The binder covered a surface of the YopX protein domain-containing protein made of largely hydrophobic side chains on β-strands, an adjoining loop and a helical stretch near the C-terminus. Every structure and binding outcome described here was computed, and none came from measurement.

Target sequence: MNYEDYKNCVEEVKDKNGEIIKYHDVVRTSQGEILLVGFGVNHHHKTKGLNAYNDFIGAHDWLDVYPDGELEILGNVDFIADETERLV

Starting minibinder, 90 residues: MKSIKEISKKYLKQFLKAIKSKPGISEDEIQTYFIAFHHRFKEEVFELYGYDFGHPENEEEFDEETLKIIRREKERWFEILDKVLEELRQ

The predicted pose of the binder on its target:
């Protein structure tokens, strides 16, 4: 299914260092929660955008519920998994 | 085609290898690696079987034997994370 015509409802969010938070980043909240930045859709409203979630603690929100500066980027799952595949 | 259990074992092995390679690893780092490899497990299951962990309505398309395996592997991932964190705290 193609979501290119859905409206992005999520504003850009910057981490504590001013870096733009991106798809597949792993972030930490000021409360110490660790979240994965993913891509969400709402088929009813035809909206889309980055979300932040952690299924193990039940957290799940659009990314922009977090103000700029609250989140800290810890890494990105694409780089983490690739780096580890090189470990023997 | 790899079974769901084989996919799970592959990414759990990579997770355990990753945290073992980092002496003094923090709980935040362990959770970060866990999220990364658990995500890869979910992606490969979706690619090969069409099961989407984020959309539970999807389960109606699968027979009960397959769903039992998926649920058991989900619980195994939680159990391993709990064990790793408990061992770090000792």
């Amino acid at each position: 299914m193609n979501y290119e015509d859905y409206k992005n409802c999520v504003e850009e969010v910057k981490d504590k260092n001013g870096e733009i938070i991106k798809y597949h980043d792993v972030v930490r909240t000021s409360q110490g929660e660790i979240l994965l930045v993913g891509f969400g859709v709402n088929h009813h409203h035809k909206t889309k955008g980055l979300n932040a979630y952690n299924d193990f603690i039940g957290a799940h929100d659009w990314l922009d519920v977090y103000p700029d500066g609250e989140l800290e980027i810890l890494g990105n799952v694409d780089f983490i998994a690739d780096e580890t595949e090189r470990l023997v | 085609m790899k079974s769901i259990k084989e996919i799970s074992k592959k990414y759990l092995k990579q997770f355990l290898k990753a945290i073992k390679s980092k002496p003094g690893i923090s709980e935040d780092e362990i959770q970060t690696y866990f999220i990364a490899f658990h995500h890869r497990f979910k992606e490969e299951v979706f690619e090969l079987y069409g099961y989407d962990f984020g959309h539970p309505e999807n389960e109606e398309e699968f027979d009960e034997e397959t769903l039992k395996i998926i649920r058991r592997e989900k619980e195994r991932w939680f159990e391993i994370l709990d064990k790793v964190l408990e061992e770090l705290r000792q």

At the start, binder helix 2 supplied most contacts, lying across the target's strand residues Val26, Ile34 and Leu36 and its helical residues Val77, Ile80, Ala81 and Thr84. Binder helix 4 reached the target's loop at Phe56.

## Step 1: position 39

The replacement p.His39Gln changed a helix 2 histidine that had rested against target His24 and hydrogen-bonded to it. The variant ranked far better and became the running best. Gln39 lay against target Leu36 and Val77, while binder Glu43 took over the bond to His24. Binder Phe37 also reached target Ile80, and binder Arg40 exchanged a backbone hydrogen bond to target Asp78 for a salt bridge. The flexible glutamine may have let the whole helix seat better.

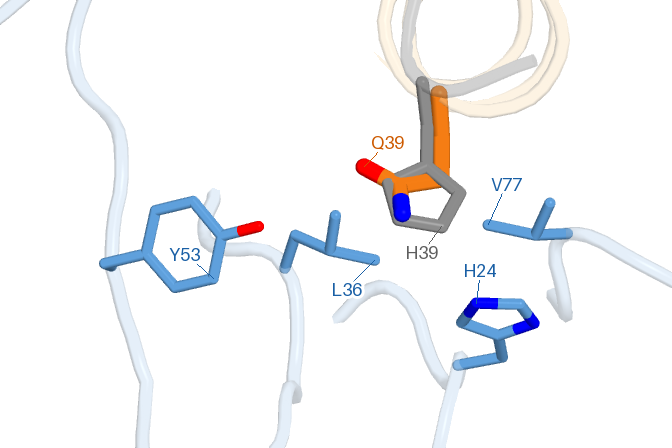
The p.His39Gln site, with the old side chain gray, the new one orange, and target His24, Leu36 and Val77 blue. Dashes in these pictures mark polar contacts in a single prediction; the description keeps to bonds found in a majority of the models.

## Step 2: positions 28, 32 and 40

This step combined p.Asp28Asn, p.Thr32Trp and p.Arg40Lys. Binder Asp28 and Arg40 had formed salt bridges with target Arg28 and Asp78, respectively, and Thr32 had touched target Val26. Predicted binding was much weaker, and the binder could not be placed reliably. Crowding by tryptophan was a plausible cause, although no replacement was isolated.

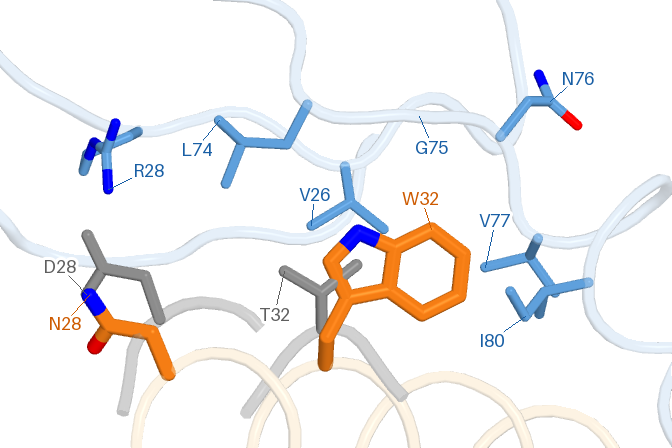
Replacements p.Thr32Trp and p.Asp28Asn near target Val26, Arg28 and Leu74.

## Step 3: position 17

In helix 1, p.Lys17Leu removed a lysine that had contacted target Leu87 and hydrogen-bonded to the backbone of target Val88. The ranking hardly moved, and the change was not kept. Leucine only grazed those residues, suggesting that the lysine's contacts contributed little.

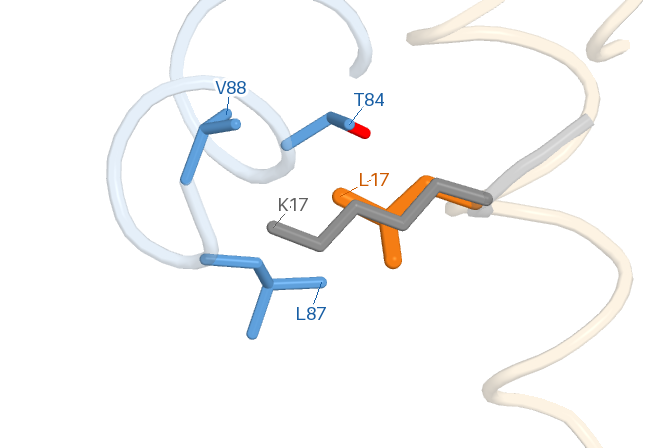
The p.Lys17Leu site beside target Leu87 and Val88.

## Step 4: position 40

With p.Arg40Ile, a branched hydrocarbon replaced the arginine that had paired with target Asp78 and leaned on target Val77 and Ala81. The computed effect was neutral, so arginine stayed. Isoleucine retained both nonpolar contacts, and binder Gln14 met target Thr84. The salt bridge appeared dispensable, or its loss was offset.

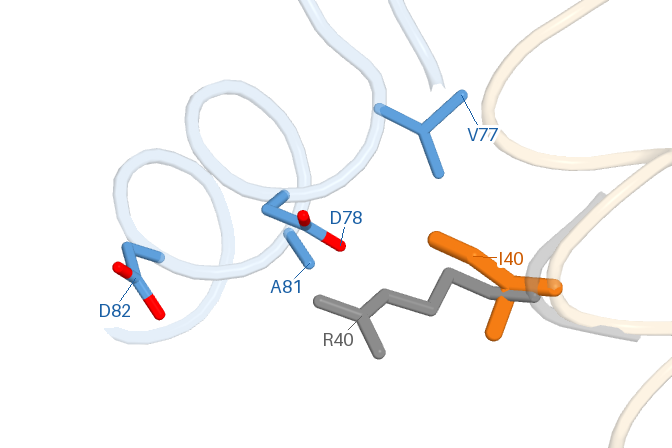
Replacement p.Arg40Ile with target Val77, Asp78 and Ala81.

## Step 5: position 43

The replacement p.Glu43Arg reversed the charge of the helix 2 residue bonded to target His24. It was predicted to destabilize the complex greatly. Arg43 found no lasting partner, binder Arg40 switched from target Asp78 to Glu85, and binder Phe37 and Gln39 lost target Ile80 and Val77, respectively. The glutamate probably helped hold the helix in position.

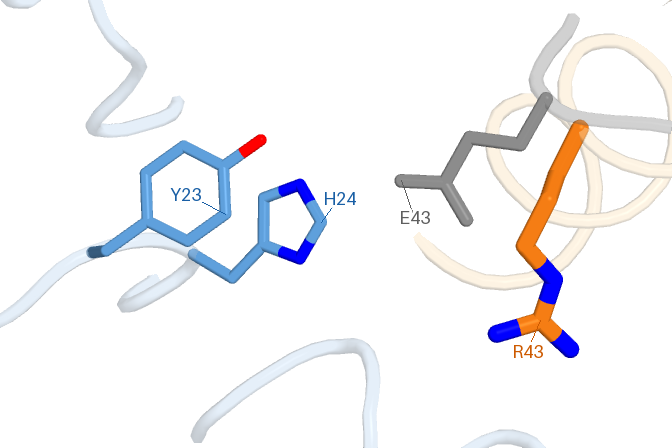
The p.Glu43Arg site near target Tyr23 and His24.

## Step 6: positions 32, 36 and 43

Here p.Thr32Met, p.Ala36Trp and p.Glu43Gly were made together. Thr32 had touched target Val26, Ala36 had nestled against target Val77 and Ile80, and Glu43 had bonded to target His24. The variant ranked far worse and yielded no dependable binding arrangement. Tryptophan may not have fitted alanine's space, and glycine could not supply the side-chain hydrogen bond, but these effects were inseparable.

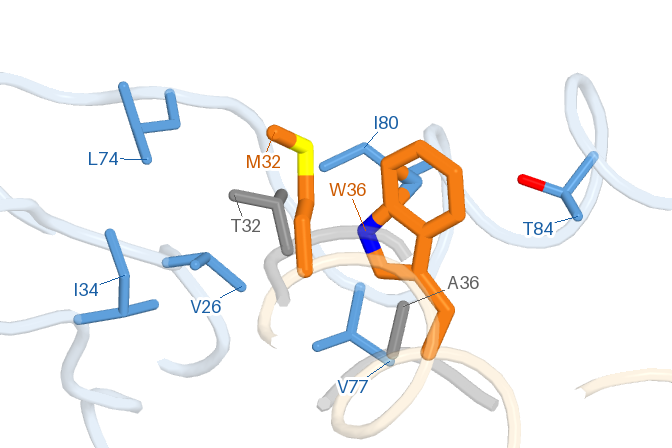
Replacements p.Ala36Trp and p.Thr32Met with target Val26, Val77 and Ile80.

## Step 7: positions 33, 35 and 43

The set p.Tyr33Gly, p.Ile35His and p.Glu43Asn altered Tyr33, which had covered target Ile80, Ile35, which had sat on target Val26 and Leu36, and the partner of target His24. It was computed to be highly unfavorable. The binder's placement became uncertain, perhaps through a combined loss of hydrophobic packing, helix stability and hydrogen bonding.

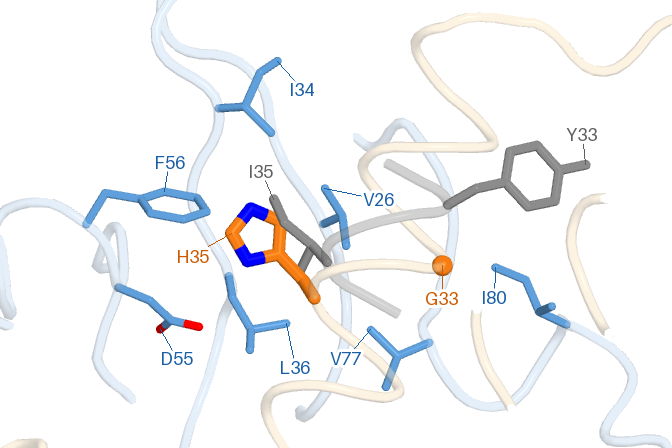
Replacements p.Ile35His and p.Tyr33Gly near target Val26, Leu36 and Ile80.

## Step 8: position 28

The replacement p.Asp28Ala trimmed the aspartate that had paired with target Arg28 and touched target Ile34. Predicted binding was essentially unchanged, and the running best stood. Alanine scarcely reached either residue, so this salt bridge seemed to add little, as is common where water competes for the charges.

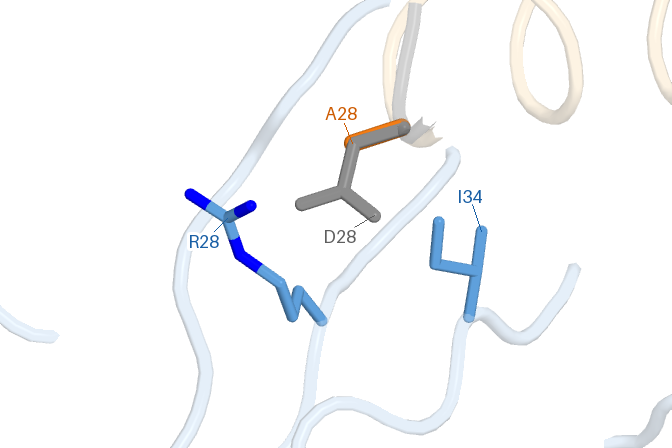
The p.Asp28Ala site beside target Arg28 and Ile34.

## Step 9: position 34

In helix 2, p.Phe34Tyr added a hydroxyl to a ring that had rested on target Phe56. The variant ranked about level and was not carried forward. Tyr34 made no persistent target contact, implying that this aromatic pairing mattered little.

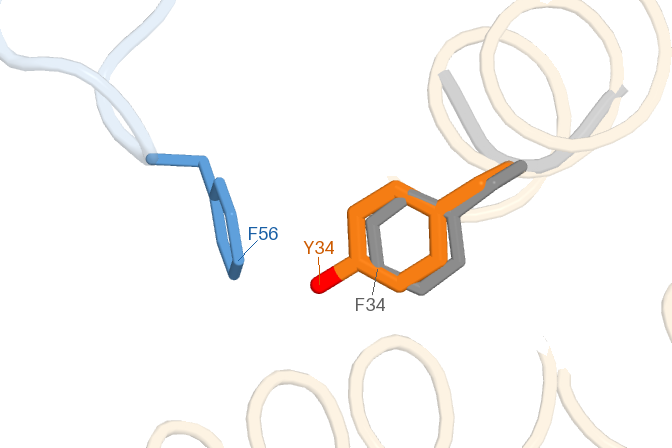
Replacement p.Phe34Tyr with target Phe56.

## Step 10: positions 34, 36 and 37

This step joined p.Phe34Leu, p.Ala36Pro and p.Phe37Arg. Phe34 had met target Phe56, Ala36 target Val77 and Ile80, and Phe37 target Ile80, Ala81 and Thr84. The combination ranked worse, and the binder shifted. Leu34 kept target Phe56, Pro36 touched target Ile80 and Leu87, and Arg37 bonded to the backbone of target Glu83 and Glu85. Helix 1 gained contacts, but binder Asp28, Thr32 and Tyr33 lost target Arg28, Val26 and Ile80, respectively. Helix distortion by proline and removal of the Phe37 ring could both have contributed.

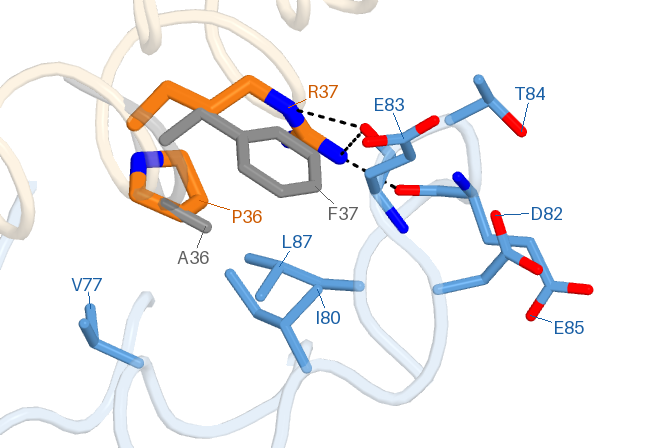
Replacements p.Phe37Arg and p.Ala36Pro among target Ile80, Glu83, Glu85 and Leu87.

## Step 11: position 28

With p.Asp28Phe, an aromatic ring replaced the aspartate that had engaged target Arg28 and Ile34. Predicted binding was far weaker. Phenylalanine touched both residues without a salt bridge. Since alanine had been tolerated, the ring's bulk was a likelier cause than the missing charge.

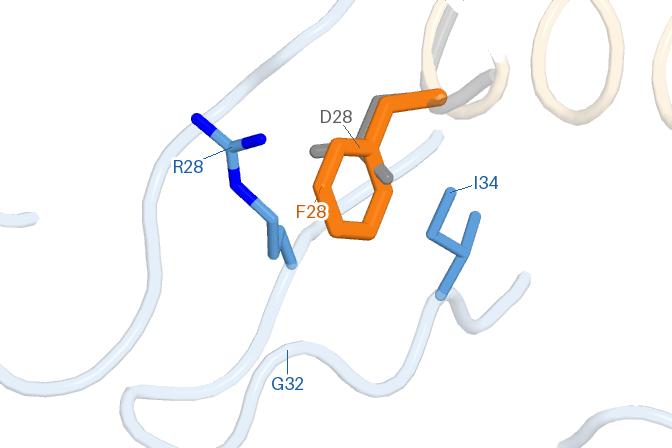
The p.Asp28Phe site near target Arg28 and Ile34.

## Step 12: positions 9, 17 and 18

Helix 1 received p.Lys9Asp, p.Lys17Leu and p.Ala18Gly. Lys9 had lacked a regular target partner, Lys17 had contacted target Leu87 and Val88, and Ala18 had touched target Thr84. The set was computed to be favorable and became the running best. Asp9 remained unengaged, Leu17 lay against target Leu87, and Gly18 only brushed target Thr84. These contacts did not explain the gain, and p.Lys17Leu alone had been neutral.

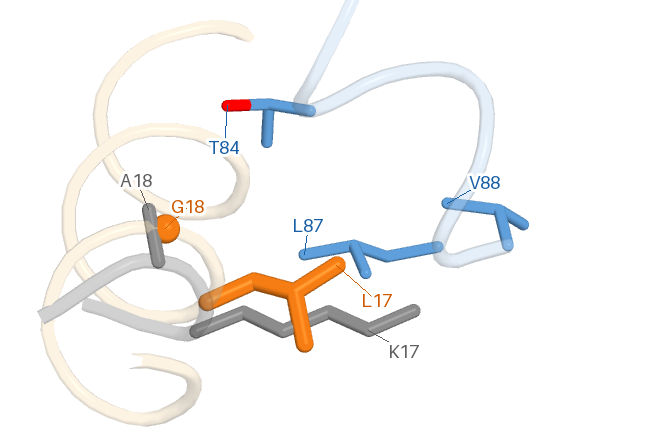
Replacements p.Lys17Leu and p.Ala18Gly with target Thr84, Leu87 and Val88.

## Step 13: position 14

Also in helix 1, p.Gln14Leu changed a glutamine that had only skimmed target Thr84. It was predicted to stabilize the complex and joined the running best. Leu14 rested against target Glu85 and binder Leu17 gained target Thr84, while binder His38 lost target Phe56. Leucine may have improved nonpolar packing along the target's helix, including the carbon portion of Glu85.

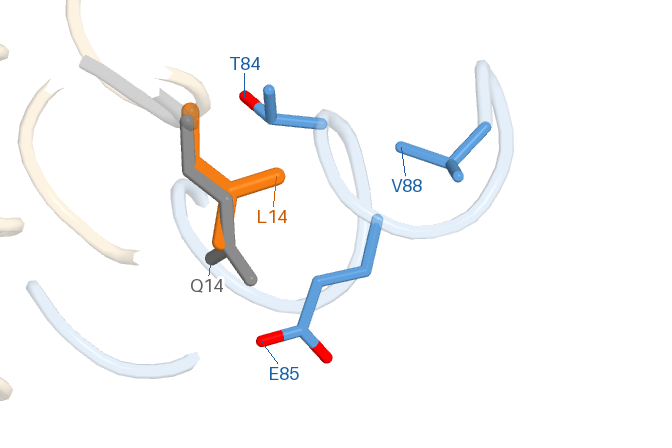
The p.Gln14Leu site beside target Thr84 and Glu85.

## Step 14: position 2

The replacement p.Lys2Leu altered an N-terminal loop residue that had made no sustained target contact. The ranking stayed about the same, and lysine was retained. Leucine likewise found no partner, consistent with a position outside the interface.

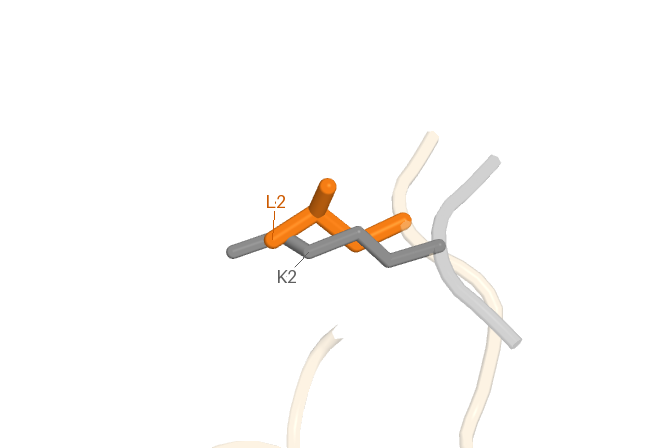
Replacement p.Lys2Leu, with no target residue near enough to draw.

## Step 15: position 78

In helix 4, p.Phe78Asn put a small amide in place of the ring that had met target Phe56. The computed effect was neutral, leaving the running best in place. Asn78 still touched that residue, and binder His38 regained contact with it, possibly compensating for the smaller side chain.

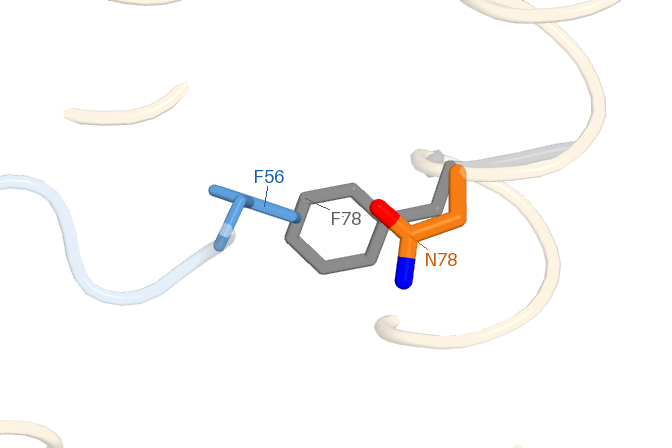
The p.Phe78Asn site near target Phe56.

## Step 16: position 35

With p.Ile35Tyr, a phenol ring replaced the helix 2 isoleucine seated on target Val26 and Leu36. The variant ranked far worse. Tyr35 kept both contacts, added target Ile34 and Asp55, and hydrogen-bonded to the latter's backbone. However, binder Thr32 traded target Leu74 for Ile80, binder Leu17 lost target Leu87, and binder Tyr33 lost its bond to target Glu83. The larger residue probably gained local contacts at the expense of the wider fit.

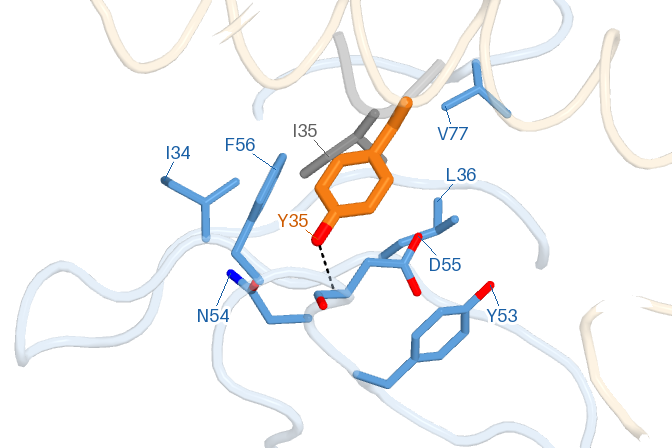
Replacement p.Ile35Tyr among target Ile34, Leu36 and Asp55.

## Step 17: position 78

The replacement p.Phe78Ile exchanged the ring facing target Phe56 for a branched aliphatic side chain. Predicted binding remained similar, and phenylalanine stayed. Ile78 preserved the contact, while binder Asp28, His38 and Lys74 gained contacts with target Arg28, Phe56 and the Asp55 backbone, respectively. As with asparagine, an aromatic ring seemed unnecessary here.

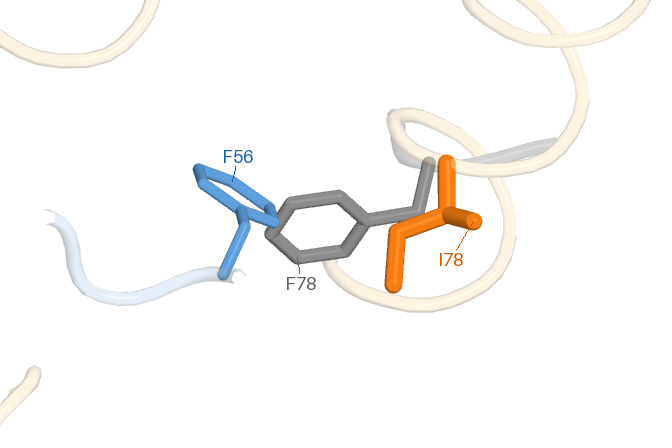
The p.Phe78Ile site beside target Phe56.

## The resulting design and its interface

The best design overall came from step 13 and carried p.Lys9Asp, p.Gln14Leu, p.Lys17Leu, p.Ala18Gly and p.His39Gln. It ranked far better than the start, with a confidently predicted interface.

Final sequence: MKSIKEISDKYLKLFLLGIKSKPGISEDEIQTYFIAFHQRFKEEVFELYGYDFGHPENEEEFDEETLKIIRREKERWFEILDKVLEELRQ

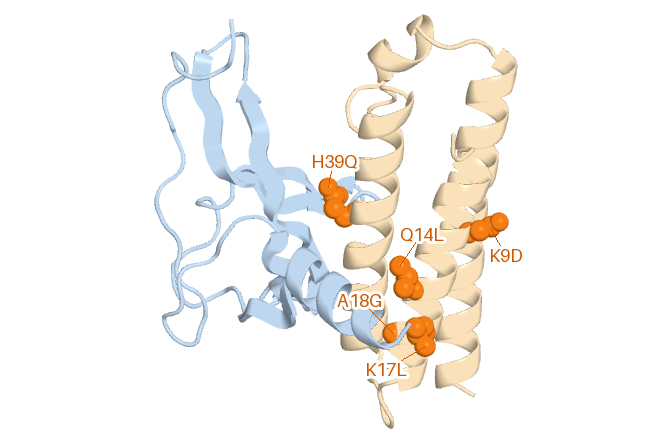
The whole final complex, with the target pale blue, the binder pale orange and side chains that differ from the start as orange spheres.

The predictions favored a binder whose helix 2 fitted closely across the target's strands and helical stretch. On the binder, this meant modestly sized Thr32 and aliphatic Ile35 over the strands, small Ala36 against target Val77 and Ile80, and aromatic Tyr33 and Phe37 along the target's helix, although of these only position 35 was varied alone. Single replacements supported glutamine at 39, glutamate at 43 to bond with target His24, and leucine at 14 against target Glu85.

The salt bridges from binder positions 28 and 40 appeared expendable, and positions 34 and 78, near target Phe56, tolerated the single replacements tried. The predictions argued against bulky aromatics at 28 or 35 and arginine at 43 and, less certainly, against large residues at 32 or 36 and proline within helix 2. They favored preserving the fit of the whole helix over adding contacts at one position.